Engineer: Which surface of the target does the binder cover? The target is alginate biosynthesis protein AlgF from the Burkholderia cepacia complex, and the design is a 65-residue minibinder.

Target sequence: MLASGLAHSNEVAPTSAISSGNISFELLKSGKLVASGTAPVVTGETARVAPAASDGSAQAKVPPMFAIERHSADLVYRDSSSRGYVKACEIAEGKPRLELASLDSGTKVRITADKVSSESVVVSAAIDVQQDLGDQVFEKSGCKVQLPTLSGVTSNQQLRMKLGQNTTTNLDNDYVLVLRYERP

Starting binder: DEFDFEKLYERLKEEGIELTEEERKEFNEKVEMYDGAEIRSEEEMEKAINVLISRAKFIKRKYGN

Co-folded model of the target and the binder:
């Protein structure tokens, strides 16, 4: 078995469950699609479907925990990366001594849904988008450090949705979240 | 000891990272921060090189490459 290829999480078949509908999201920035995904809403256990990435190779991967979380849908989109930078420095014994750190950036979305009736769910959406704008270099104590700049949006919302309902929420920085709860 | 630039450039070649002239100018601005930097172990050297490799990849994405 290939190791991290199975971060693909194909080793476990989904629990047999009857779908009540599909919850889906689109995240847009200035009208352009940044992320999207869909998952079935099922009774009693979390159903997981890997959402398609729009143009990256990254796909949101569903963790293999089947009976523990108890959401009717649990959709995770993650297209993120990490890079290093020099967070701090000082001159020690005539040489720069560097403190290195990591900067995480990209798009993370988690949508969970919990059925509250035959036609209604409570949807929780957590959005964290961080765009890496690079660093400024700053001289301190005889050597240089990097000050990263991030731009984006963080949002958490919860709302009740009925089958057939669509919602559109304007977020900061021209991000828009569209949620849909659709019949099978 | 001190940060080993030769190891960095060998690593860039190994990973197939080829920087254009514009990318190289930006990359070199960051590499200068490591000039003379104290490196106390092979692990610390690898960490520093990995930081710069990740920076090179970021720069290439920035320029659409």
């Amino acid at each position: 078995m290939l190791a991290s290829g199975l971060a693909h999480s194909n080793e476990v078949a989904p629990t047999s469950a009857i779908s009540s509908g599909n919850i889906s999201f689109e995240l847009l920035k200035s009208g352009k699609l940044v992320a999207s995904g869909t998952a079935p809403v099922v009774t009693g256990e979390t159903a997981r479907v890997a959402p398609a990435a729009s143009d990256g190779s990254a796909q949101a991967k569903v963790p293999p925990m089947f009976a523990i979380e108890r959401h009717s849908a649990d959709l995770v989109y993650r297209d993120s990366s990490s890079r290093g930078y020099v967070k701090a420095c000082e001159i020690a014994e005539g040489k720069p001594r560097l403190e290195l750190a990591s900067l995480d950036s990209g798009t993370k979305v988690r949508i969970t849904a919990d059925k509250v009736s035959s036609e209604s769910v409570v949807v929780s959406a957590a959005i964290d988008v961080q765009q890496d704008l690079g660093d400024q270099v700053f001289e301190k104590s005889g050597c240089k450090v990097q000050l990263p700049t991030l731009s984006g949006v963080t949002s958490n919302q919860q709302l009740r949705m009925k089958l057939g309902q669509n919602t559109t929420t304007n977020l900061d920085n021209d991000y828009v979240l569209v949620l849909r709860y659709e019949r099978p | 000891d001190e940060f080993d630039f030769e190891k960095l450039y060998e690593r860039l070649k190994e990973e197939g990272i080829e920087l254009t002239e514009e990318e190289r100018k930006e990359f070199n601005e960051k590499v200068e921060m490591y000039d003379g930097a104290e490196i106390r172990s092979e692990e610390e050297m690898e960490k520093a090189i990995n930081v710069l490799i990740s920076r090179a990849k970021f720069i290439k994405r920035k320029y659409g490459n």

Analyst: It covers a set of strands where hydrophobic side chains lie among charged ones. All structures and binding effects here are computed, not measured.

Engineer: The first step is Y to Q at position 34, in the binder's helix 2, where tyrosine rests against target V86, L98 and L100. Does it sacrifice binding strength?

Analyst: Yes, predicted strength falls, so the starting sequence remains the working design. No reliable pose emerges, but polar glutamine probably suits this hydrophobic patch poorly.

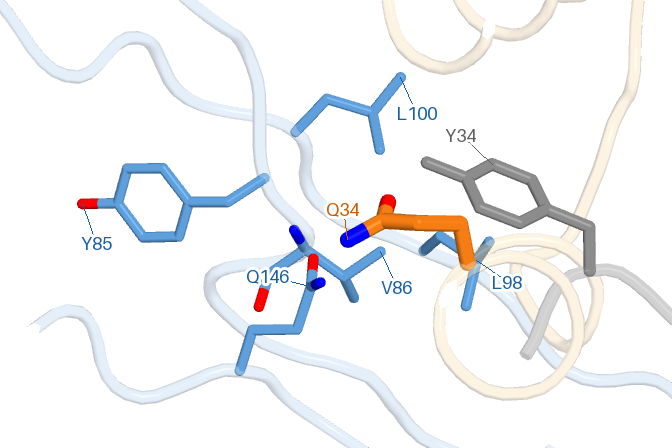
Y to Q at position 34, with the old side chain gray, the new one orange, and target residues including V86, L98 and L100 blue. Dashes in these pictures mark polar contacts in a single prediction; the text counts only contacts that most of the models share.

Engineer: Binder A48, in helix 3, grazes target L100. Which way does binding move with A to H at position 48?

Analyst: Upward, in the prediction, and the mutation is kept. Histidine reaches target L98 and L100. That added packing seems to outweigh binder Y34 losing target V86 and L100, and binder S54 losing its hydrogen bond to the target's G84 backbone.

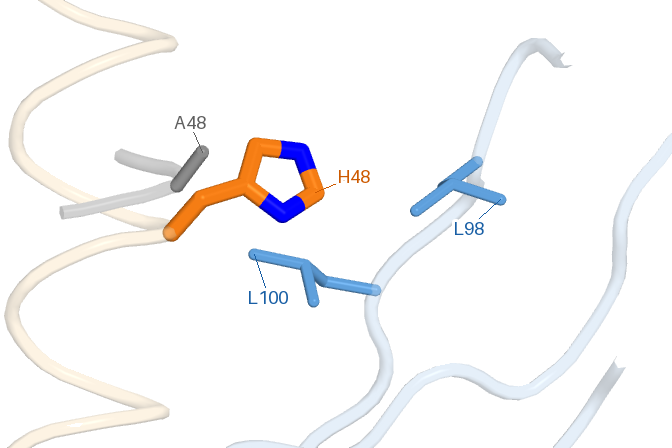
A to H at position 48, beside target L98 and L100.

Engineer: Binder loop residue E38 touches target K95 and shares a backbone hydrogen bond with P96. Does E to Y at position 38 weaken or strengthen the association?

Analyst: It weakens the modelled association and is dropped. The pose is uncertain, though an acid may suit the target's nearby K95 and R97 better than a bulky ring.

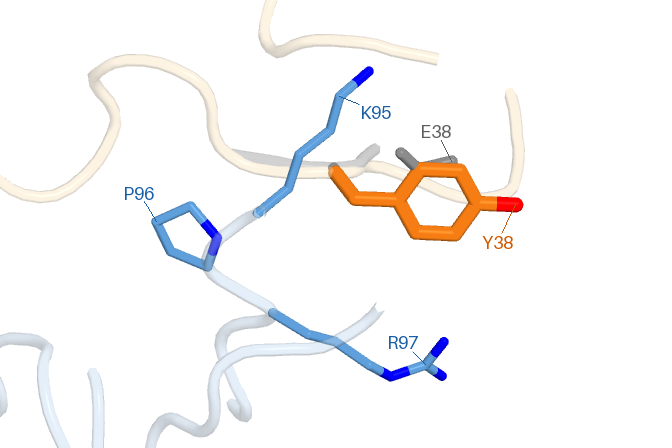
E to Y at position 38, beside target K95, P96 and R97.

Engineer: In that loop, G36 brushes target K95 and P96, while R40 lies against the similarly charged target R97. Should G to L at position 36 with R to M at position 40 be avoided?

Analyst: Yes, predicted binding drops sharply, leaving no dependable pose. The loop may need glycine's flexibility, but either mutation could be responsible.

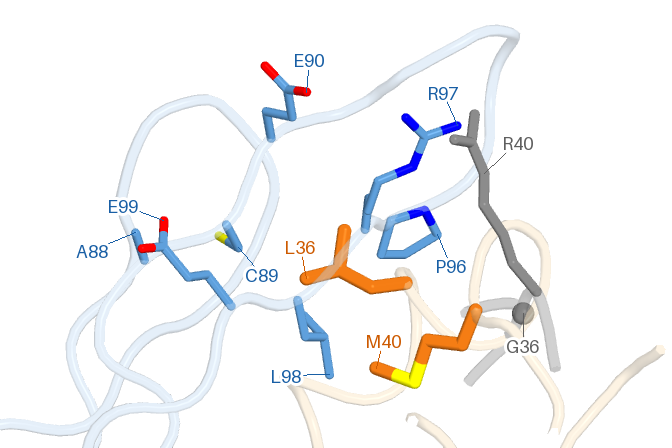
G to L at position 36 and R to M at position 40, near target P96 and R97.

Engineer: Binder M33, in helix 2, contacts target V86, V137, K144, V145 and Q146. Binder V51, in helix 3, meets target G84 and L100. Does M to K at position 33 with V to Y at position 51 cost strength?

Analyst: Yes, a great deal of predicted strength, so both are discarded. With placement uncertain, I can only suspect a buried charge, crowding by tyrosine, or both.

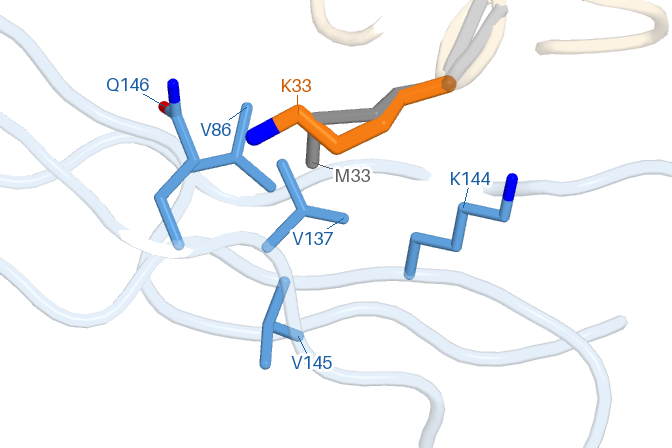
M to K at position 33, near target V86, V137 and K144.

Engineer: Binder E29, in helix 2, just reaches target V137. What direction does binding take with E to F at position 29?

Analyst: Downward, as computed, so glutamate stays. The ring hardly engages V137, apparently adding little packing. Elsewhere, binder Y34 regains target V86, while binder M33 loses target V145.

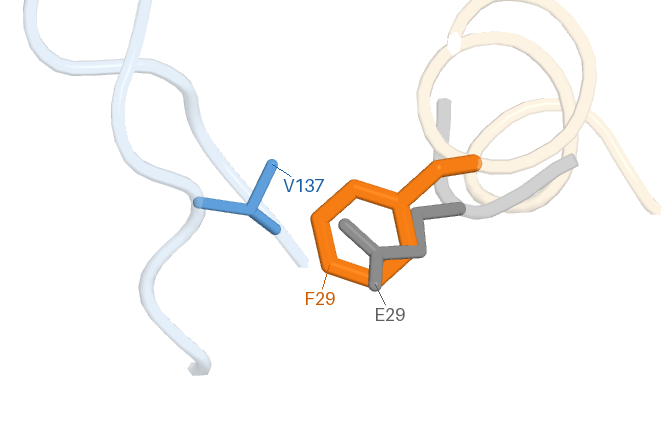
E to F at position 29, beside target V137.

Engineer: Binder K47, in helix 3, skims target L100, as binder E29 does target V137. Does E to D at position 29 with K to H at position 47 loosen or tighten binding?

Analyst: It is predicted to loosen it, and neither is kept. Binder H47 packs against target L100 and binder E44 gains a salt bridge to target R97, but binder D29 has no stable contact. These contacts don't readily explain the decline.

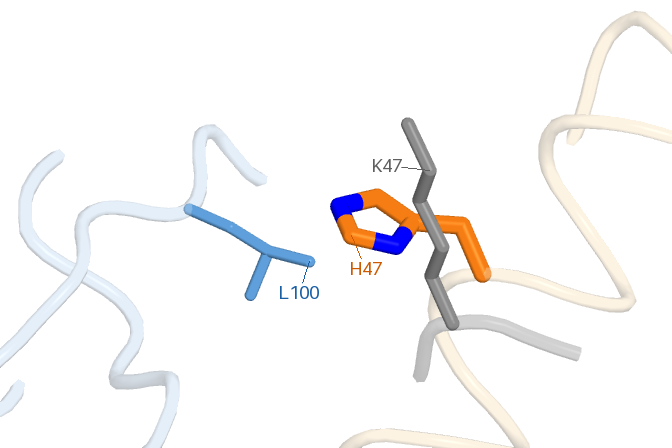
K to H at position 47, beside target L100.

Engineer: Binder M33 still sits among target V86, V137 and K144 to Q146, and binder Y34 leans on target L98. Should I avoid M to I at position 33 with Y to F at position 34?

Analyst: No, expected binding improves, and both join the working design. I33 retains target V137, K144 and Q146, while F34 covers V86 and L98. Binder E2 and V51 gain target K95 and Y85 respectively, and binder S54 recovers its hydrogen bond. The hydrophobic pair may seat better, though neither can be credited alone.

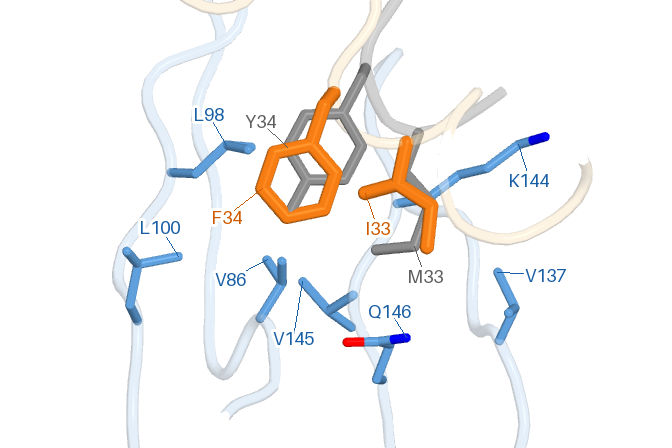
M to I at position 33 and Y to F at position 34, near target V86, L98 and V137.

Engineer: Binder loop residue A37 rests on target L98, and binder V51 on target G84, Y85 and L100. Does A to M at position 37 with V to F at position 51 sacrifice strength?

Analyst: Yes, the predicted loss is large, and the pair is rejected. There is no trustworthy pose, but both side chains grow, which suggests crowding.

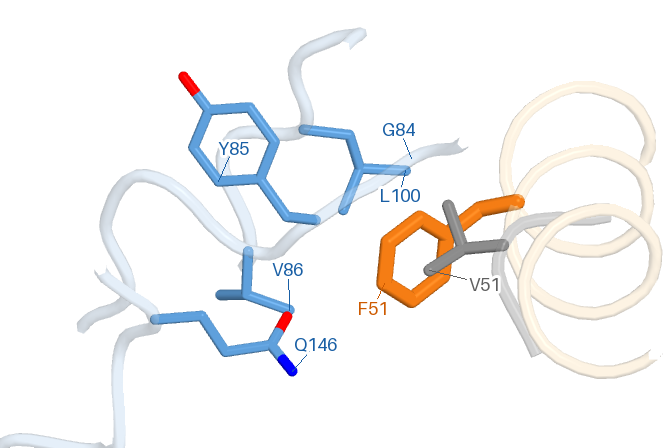
V to F at position 51, near target G84, Y85 and L100.

Engineer: Binder R40 still presses its positive charge near target R97. Which way does R to E at position 40 shift binding?

Analyst: Steeply downward in the prediction, so arginine stays. The variant has no clear pose. Opposite charges should attract, so charge pairing doesn't explain this, although arginine's packing might matter.

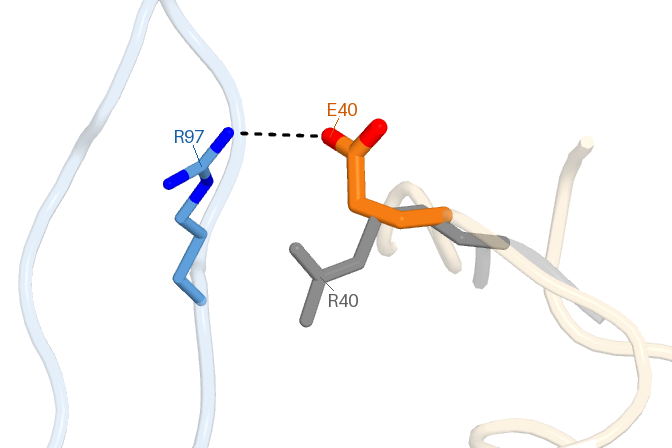
R to E at position 40, beside target R97.

Engineer: Does V to Q at position 51 alone, against target G84, Y85 and L100, weaken or strengthen the association?

Analyst: It greatly weakens the computed association, so valine stays. No reliable pose appears. As with the tyrosine and phenylalanine variants, the result suggests a tight site suited to a small hydrophobic residue.

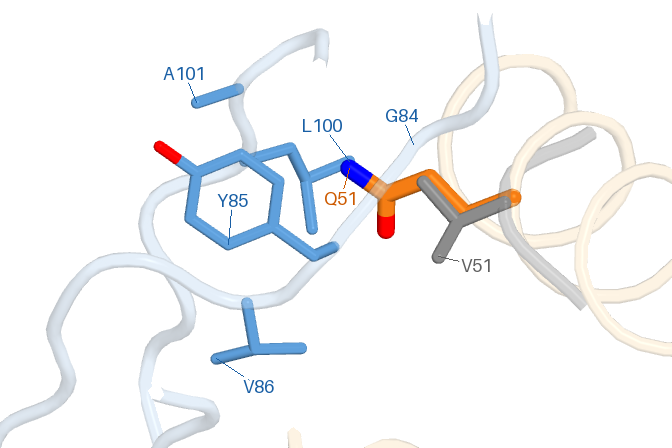
V to Q at position 51, near target G84, Y85 and L100.

Engineer: Binder E22, in helix 2, has no lasting target contact. Binder R55, in helix 3, forms a salt bridge with target D135 but sits near positive R83. Should E to D at position 22 with R to N at position 55 be avoided?

Analyst: No, the pair boosts predicted binding and is carried forward. N55 hydrogen-bonds to target R83, Q146 and the G84 backbone. D22 still has no stable contact, and binder H48 loses target L98. Trading repulsion for hydrogen bonds plausibly helps, but this step doesn't separate the mutations.

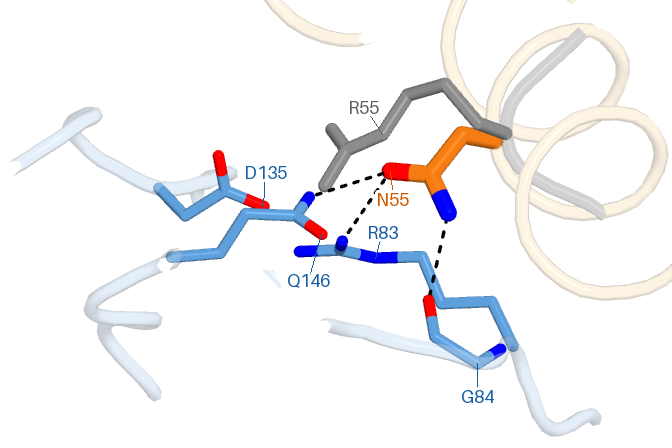
R to N at position 55, near target R83, G84, D135 and Q146.

Engineer: Along helix 3 from those hydrogen bonds, binder F58 covers target R83, D132 and G134. Does N to L at position 55 with F to V at position 58 give up strength?

Analyst: Yes, modelled strength falls heavily, and both are dropped. The pose is unresolved. Leucine's side chain cannot hydrogen-bond and valine covers less surface, so either could contribute.

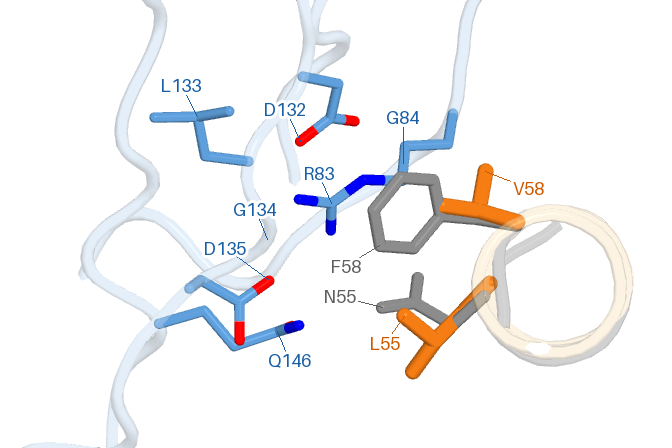
N to L at position 55 and F to V at position 58, near target R83, G84 and D132.

Engineer: Binder E38 now has a salt bridge to target R97, alongside its K95 and P96 contacts. Where does E to D at position 38 take binding?

Analyst: Predicted binding hardly moves, so glutamate stays. Aspartate keeps the K95 and P96 contacts, and meets R97 through packing and a backbone hydrogen bond. Binder E44 pairs with target R97 and binder H48 regains target L98, perhaps compensating for the lost bridge.

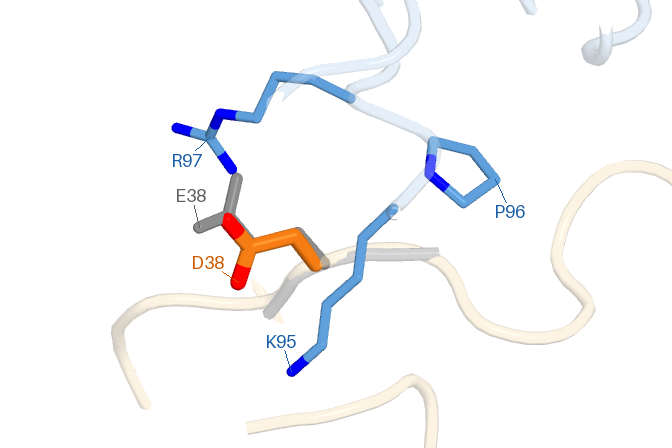
E to D at position 38, beside target K95, P96 and R97.

Engineer: Binder E29 now lies against target V137, and binder loop residue D35 grazes target P96. Does E to R at position 29 with D to N at position 35 weaken or strengthen binding?

Analyst: Neither appreciably, by prediction, and the working design stands. R29 only brushes V137, as N35 does P96, so both are probably peripheral.

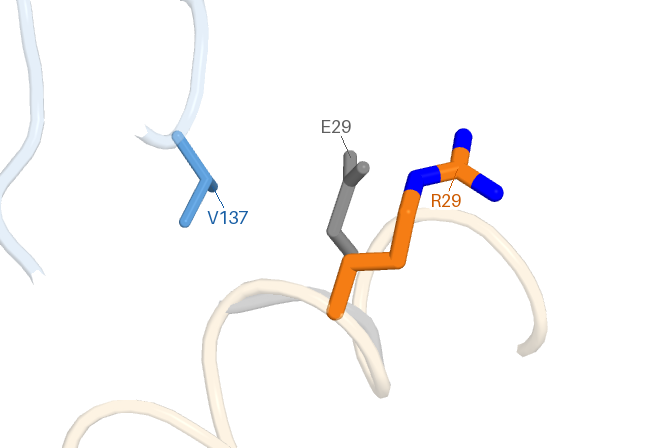
E to R at position 29, beside target V137.

Engineer: Which design is best overall?

Analyst: The one carrying D22, I33, F34, H48 and N55. It has a confidently modelled interface and is predicted to bind far better than the start.

Final binder: DEFDFEKLYERLKEEGIELTEDERKEFNEKVEIFDGAEIRSEEEMEKHINVLISNAKFIKRKYGN

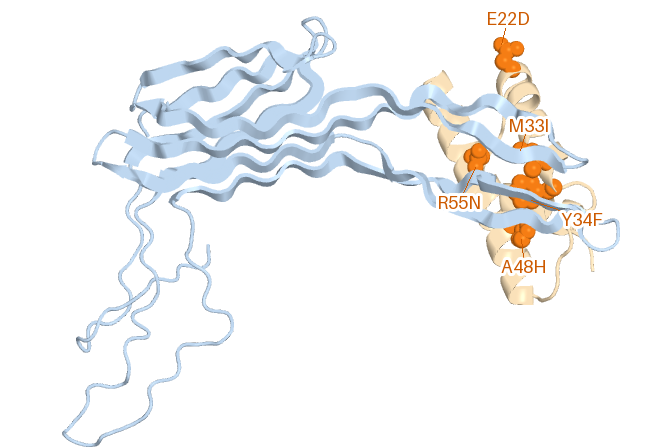
The final complex, with the target pale blue, the binder pale orange, and side chains that differ from the start as orange spheres.

Engineer: What does this target want from a binder?

Analyst: The predictions favor hydrophobic side chains at binder positions 33 and 34, covering target V86, L98 and V137, with histidine at 48 and compact valine at 51 against target L100. Around target R83 and G84, they favor hydrogen bonds from binder S54 and N55, beside aromatic F58. At binder position 38, either acid suits target K95 and R97 while keeping the backbone bond to P96.

In the binder, they argue against glutamine at 34 or 51, rings at 29 or 38, and reversing the charge of R40. Rings at 51 also look unfavorable, though that evidence comes only from paired mutations.